The target is cytochrome c from Alphaproteobacteria.

Target sequence: MTAVERGAYLVTLGGCADCHTPGHFLGRPDATRHLGGSDVGFEIPSLGVFYGPNITPDDDTGIGSWSEAEIVTALQTGFRPDGRGLAPVMPWRAFAQLTPEDARAIAAYLKHVPAVKNKVPGPLGPGEQAPAFVMRIVPPTAPP

Starting binder sequence: MISEKVAELIAKVLSKKFGLDYDELLSKIRENRDKPVIHIDLKDEIVYDSLGEPVPPVAIVNFEDEYIVGVRRKDGNKVLKIRPDDEVEDLVN

Modelled complex:
């Protein structure tokens, strides 16, 4: 199994397409834009709304300008190349447990997926109007 | 595996550039030199993520003889690329 083939398997197992592919949270993931960014944002109370970014190798709207080392760093430490941290919903703490070989395999795969030109909405602060669907964690309703 | 030379280089750069405790850094790098990703907690450098959860102020990734070092600071995070043959002076300026 090549590194790219193992990376594809690990991306599937890790569920990266769930948060990074349009349509997933609406019940119909768009395979033509695989990993090309989410169209449903996570609303975190007091912080705002976070859309899963485009992690395809498109230079402008994805991570095409990132090296594999930079991808592994974001995946396992939460540091983007410019120093900004990943959104809290991105589970880099869990991915920090990957072996170096598996983290590298994911990075290799992400460099080889078809590029998708799609800019997701940036992080939105509290009170900003979201331009697309939002998923909110709300308290349970009272039992019947 | 991080060599002693590289451990000293990283600790010295972080100490000089960010004022972090050299001895504490070096000790914790040494304790974790065989790990692919190192997260370092520092006694006097408590940092929180945007959810208010503690997060390690330093992370080190060894990627094929290139080291990516992240530093979380209250005034903004920094990321450095360090190679074993780099000079401290070039990295701190």
């Amino acid at each position: 199994m090549t590194a790219v083939e193992r990376g594809a398997y690990l991306v599937t197992l890790g569920g990266c397409a769930d948060c990074h592919t349009p349509g997933h949270f609406l019940g119909r993931p768009d395979a033509t834009r695989h990993l090309g960014g989410s169209d449903v944002g996570f609303e975190i109370p007091s912080l705002g709304v976070f859309y899963g970014p485009n992690i395809t190798p498109d230079d402008d709207t994805g991570i095409g300008s990132w090296s594999e080392a930079e991808i592994v760093t974001a995946l396992q430490t939460g540091f983007r190349p410019d120093g900004r941290g990943l959104a809290p919903v991105m589970p880099w703490r869990a991915f920090a447990q990957l072996t170096p070989e598996d983290a590298r395999a994911i990075a290799a795969y992400l460099k080889h997926v078809p590029a998708v030109k799609n800019k997701v909405p940036g992080p939105l602060g509290p009170g900003e109007q979201a331009p697309a669907f939002v998923m909110r964690i709300v308290p349970p309703t009272a039992p019947p | 595996m991080i060599s002693e030379k590289v451990a000293e280089l990283i600790a010295k750069v972080l100490s000089k550039k960010f004022g972090l405790d050299y001895d504490e850094l070096l000790s914790k790098i040494r304790e974790n030199r065989d790990k692919p990703v190192i997260h370092i907690d520092l006694k006097d450098e408590i940092v929180y993520d945007s959810l208010g959860e503690p997060v390690p102020p330093v992370a080190i990734v060894n990627f094929e003889d290139e080291y990516i070092v992240g530093v979380r600071r209250k005034d903004g995070n920094k990321v450095l690329k360090i190679r074993p043959d780099d000079e401290v002076e070039d990295l701190v300026n």

All structures and outcomes described here are model predictions, and none comes from an experiment.

The first variant, S50E, leaves computed binding essentially unchanged. In this binder loop, serine and glutamate both rest against target L47, and the added charge finds no partner. The starting design remains the reference.

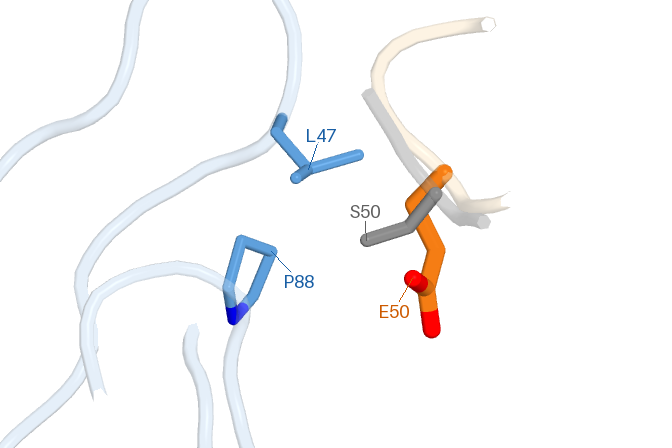
S50E near target L47 and P88, with the old side chain in gray, the new one in orange and target residues in blue. Dashes in these pictures mark polar contacts in a single prediction; only those that persist from model to model count as bonds in the text.

With F63M, predicted affinity falls. F63, on the binder's second strand, lies against the helical target residues E68, A69, V72 and R104, whereas methionine reaches only A69. A thin, flexible chain seems unable to cover this patch as a flat ring does.

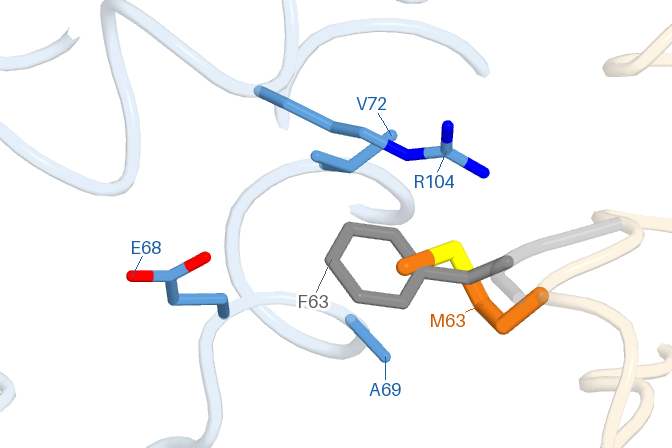
F63M with target E68, A69, V72 and R104.

V61W is predicted to be severely damaging. V61, on the same strand, sits against target T73, and with tryptophan the model cannot place the binder reliably. The bulky indole probably does not fit between strand and helix.

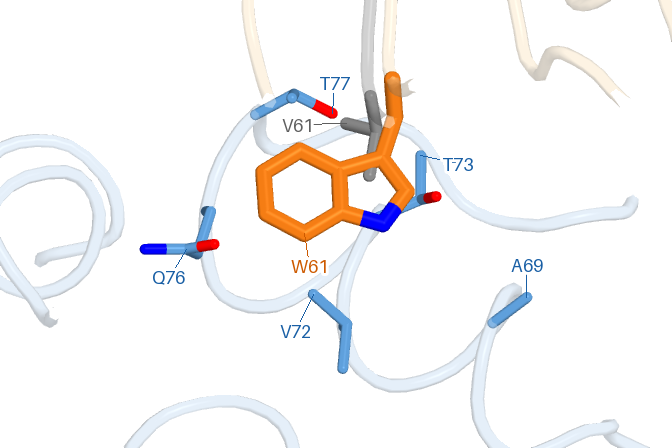
V61W with target A69, V72, T73, Q76 and T77.

A59P weakens the modelled interaction. Both residues touch target T77 and F79, so the contacts do not explain the loss. Proline lacks a backbone NH and may disturb the binder's second strand.

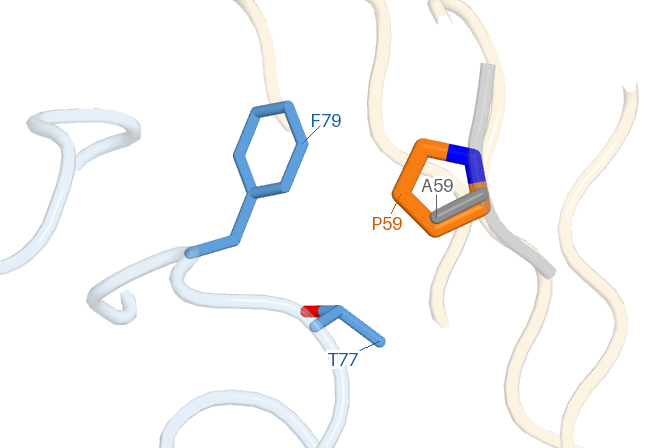
A59P beside target T77 and F79.

The N77H variant is less likely to bind, by the model. From a binder loop, N77 touches target F79 and G83 and hydrogen-bonds to the G83 backbone. Histidine keeps only F79. Elsewhere, binder H39 loses its hold on target Q76 and W92, and binder L51 leaves target L47, suggesting that the larger ring shifts how the binder sits.

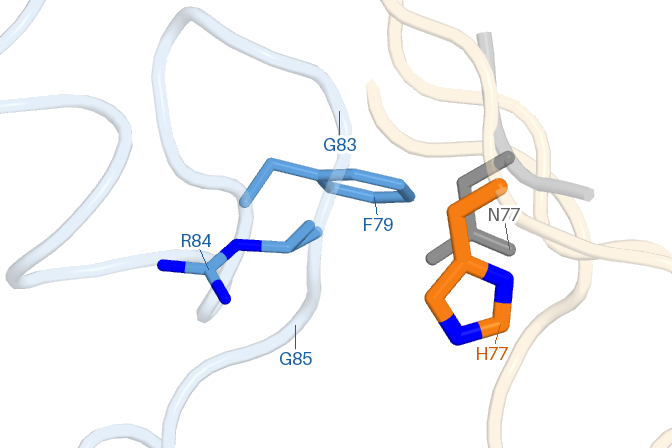
N77H with target F79, G83, R84 and G85.

Computed binding goes down with L51D. The binder's loop leucine nestles against target L47 and P88, while aspartate only grazes P88. The hydrogen bond from the backbone of binder P54 to target R93 also disappears. A short, charged side chain is probably a poor match for this nonpolar patch.

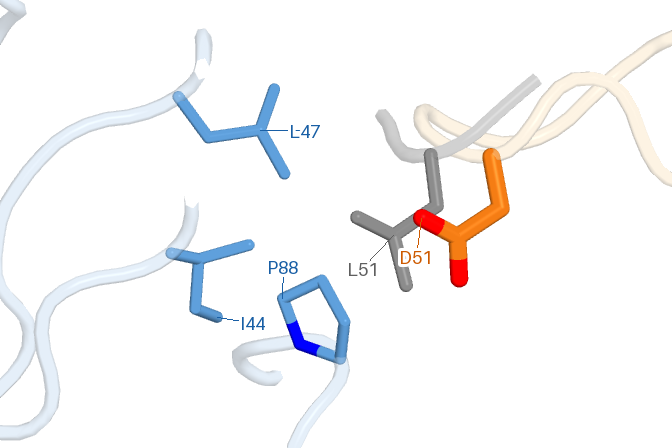
L51D with target I44, L47 and P88.

H39N lowers predicted affinity. H39, on the binder's first strand, hydrogen-bonds to the backbone of target Q76 and lies against T77 and W92. The smaller asparagine only brushes these residues and A96, apparently leaving the site underfilled. A new salt bridge between binder E64 and target R104 does not compensate.

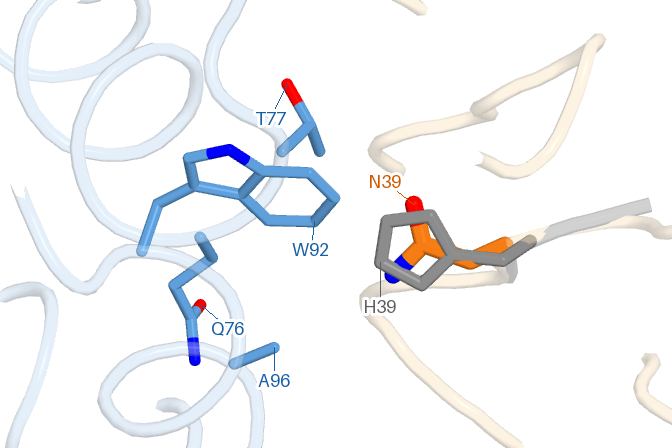
H39N with target Q76, T77, W92 and A96.

With F63Y, the modelled interaction gets stronger. Tyrosine preserves the ring's contacts with target E68, A69, V72 and R104 and adds a hydrogen bond to E68, a plausible source of the gain. This variant becomes the reference.

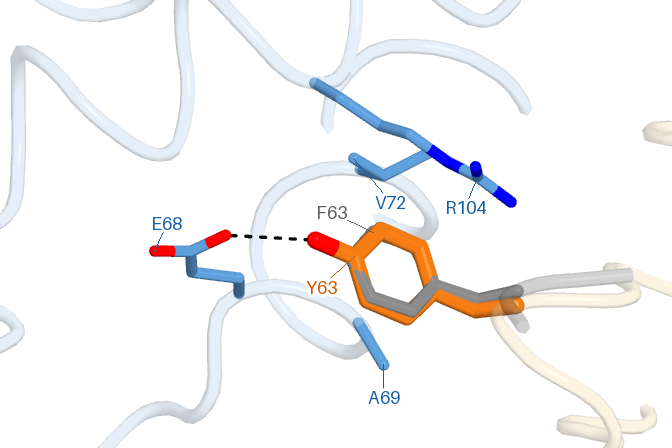
F63Y with target E68, A69, V72 and R104.

H39F is predicted to be tolerated, performing about as well as the reference. Phenylalanine gives up the hydrogen bond to target Q76 but keeps T77 and W92 and adds A96. Together with H39N, this suggests that a ring filling the site can make up for the missing bond. H39 is retained.

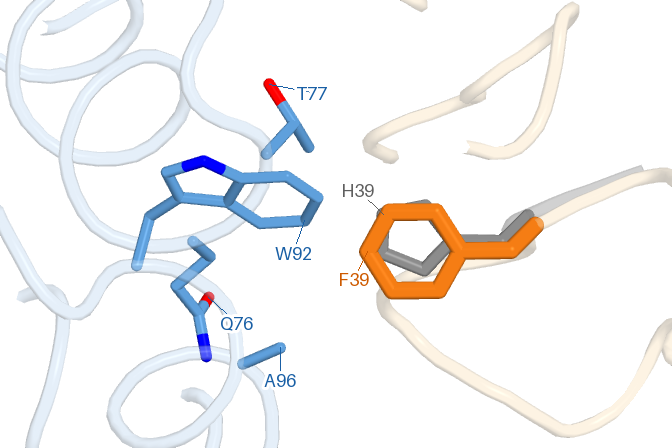
H39F with target Q76, T77, W92 and A96.

V61I makes predicted affinity fall sharply. Isoleucine meets target Q76 and T77 in place of T73. Binder I68 also loses target E70 and binder V79 loses target G83, although binder L51 picks up target I44. Given the tryptophan result as well, position 61 appears so tightly enclosed that even one extra carbon displaces the interface.

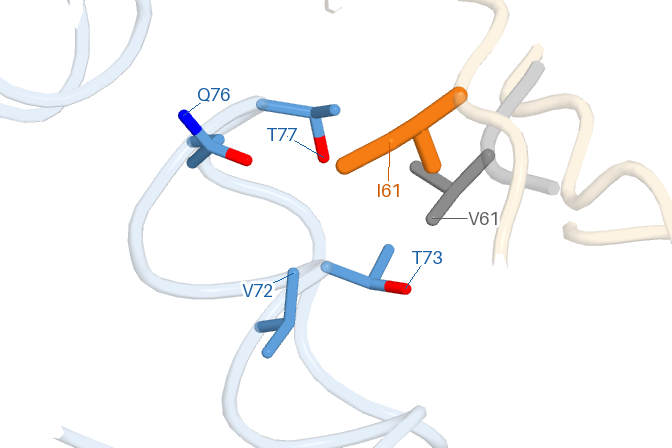
V61I with target V72, T73, Q76 and T77.

For I68M, computed binding goes down. I68, on the binder's third strand, covers A69, E70 and T73 of the target helix, and methionine misses E70. The salt bridge from binder K81 to E70 is lost too, as is the contact between binder V79 and target G83. The stiffer, branched isoleucine may help keep these neighbours in position.

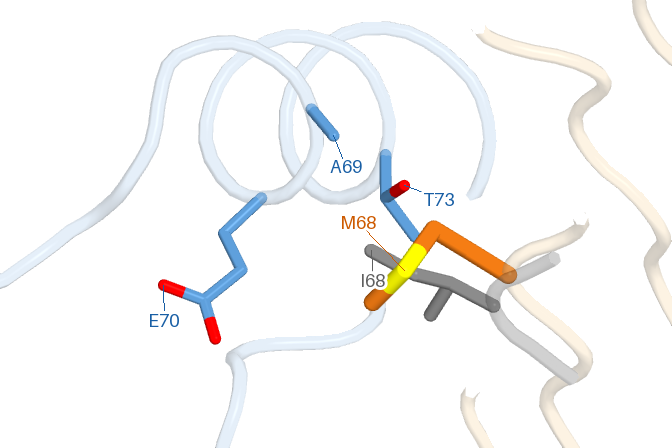
I68M with target A69, E70 and T73.

D49S greatly weakens the modelled interaction. The binder's loop aspartate forms a salt bridge with target R93, whereas the neutral serine makes no lasting contact with the target. The size of the loss suggests that this charge pair anchors the loop.

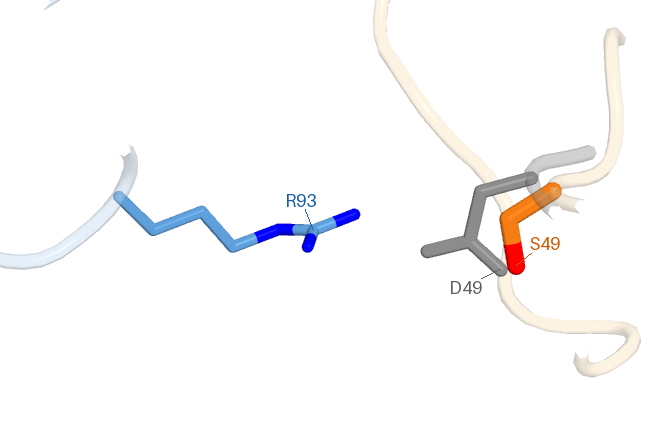
D49S beside target R93.

The Y63R variant is far less likely to bind, by the model. Tyrosine's hydrogen bond to target E68 and its contacts with A69, V72 and R104 give way to a complex with no dependable arrangement. Arginine could in principle pair with E68, but it removes the aromatic ring and would bring a positive charge toward R104.

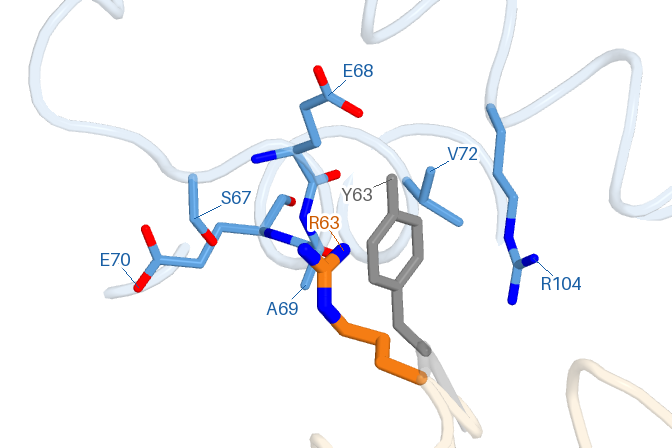
Y63R laid onto the earlier design's pose, with target S67, E68, A69, E70, V72 and R104.

S50P raises predicted affinity. Proline keeps serine's contact with target L47 and also reaches P88. Its nonpolar ring suits both, and it may stiffen the binder loop between D49 and L51, which glutamate would not have done. S50P joins F63Y in the reference.

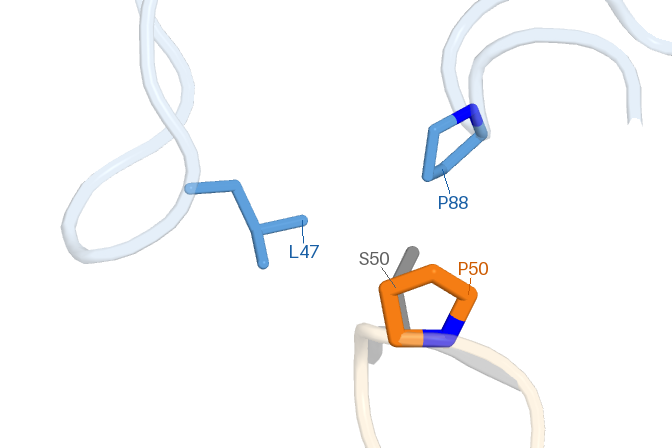
S50P with target L47 and P88.

P36S is predicted to be advantageous. Proline and serine both touch target P100, so the contacts offer no explanation. Serine may let this binder loop settle more easily ahead of the first strand. The reference now carries P36S, S50P and F63Y.

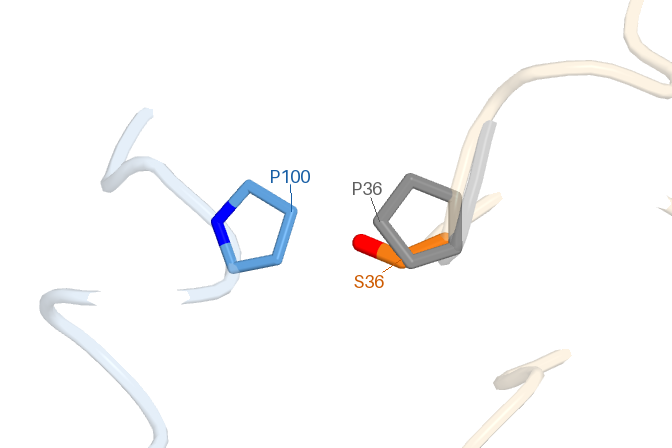
P36S beside target P100.

With K78P, the modelled interaction gets weaker. Position 78, on the binder's fourth strand, only skims target F79 as either residue. Proline may distort the backbone between binder N77 and V79, both of which meet the target. The contact between binder P50 and target P88, which comes and goes among predictions, is present but does not offset the loss.

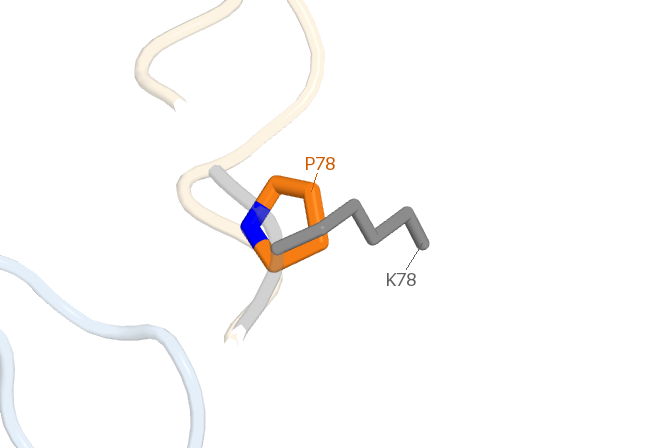
K78P, with no target residue close enough to be drawn.

R72L causes a steep drop in computed binding. From the binder's third strand, R72 hydrogen-bonds to the backbone of target T77 and lies along F79 and W92. Leucine retains only F79. The site seems to need arginine's reach and hydrogen-bonding tip, and a shorter hydrophobic chain supplies neither.

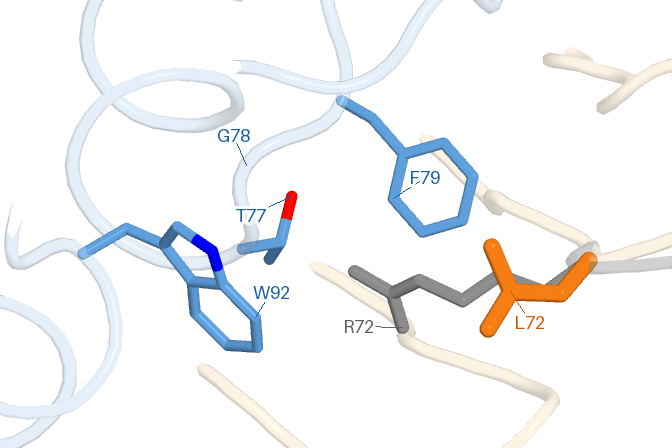
R72L with target T77, G78, F79 and W92.

Y63R, now made in the reference containing P36S and S50P, is again predicted to be severely damaging. This time the binder can be placed. Arginine loses the hydrogen bond to target E68, keeps only A69 from tyrosine's patch and sits close to the positively charged R104. Binder P50 again touches target P88, but lost coverage and likely repulsion appear to dominate.

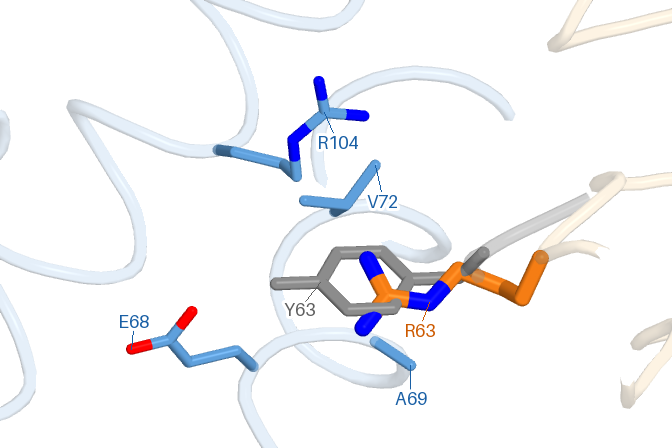
Y63R with target E68, A69, V72 and R104.

The reversion Y63F leaves predicted affinity about level. Phenylalanine still covers target E68, A69, V72 and R104, lacking only the hydrogen bond to E68. The hydroxyl's earlier advantage is therefore not evident in this background, and the ring looks like the more dependable feature. Y63 stays in the reference.

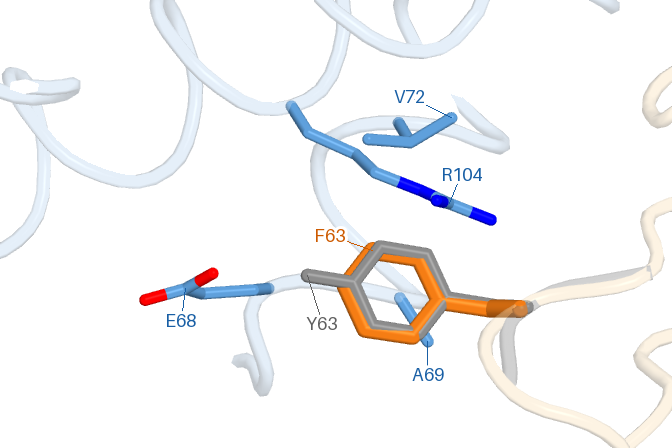
Y63F with target E68, A69, V72 and R104.

The best design overall combines P36S, S50P and F63Y. Its computed binding is far stronger than that of the starting design, and the model is confident in its interface.

Final binder sequence: MISEKVAELIAKVLSKKFGLDYDELLSKIRENRDKSVIHIDLKDEIVYDPLGEPVPPVAIVNYEDEYIVGVRRKDGNKVLKIRPDDEVEDLVN

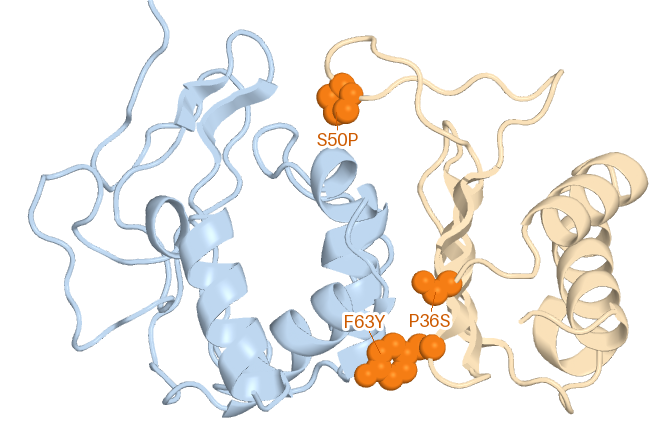
The final complex, with the target in pale blue, the binder in pale orange and side chains that differ from the start as orange spheres.

Against this target, the predictions favor binder strands fitted closely to the helical surface from target E68 to T77. Binder position 63 calls for an aromatic ring over target E68, A69, V72 and R104, with tyrosine at least as good as phenylalanine. Position 39 also suits a ring, histidine or phenylalanine, against target T77 and W92. Between them, the model prefers compact residues, valine at 61 and alanine at 59. Branched isoleucine at 68 covers the helix beside the salt bridge from binder K81 to target E70.

The favored polar anchors are binder D49, paired with target R93, and binder R72 and N77, hydrogen-bonded to the target backbone at T77 and G83. Target L47 and P88 are best met by nonpolar loop residues, proline at binder position 50 and leucine at 51. Serine is preferred to proline at 36, for reasons the contacts do not reveal.

The predictions argue most strongly against enlarging binder V61, removing the charge of D49, replacing R72 with leucine and placing arginine at 63 near target R104. They also disfavor proline at strand positions 59 and 78, methionine at 63 or 68, aspartate at 51, asparagine at 39 and histidine at 77.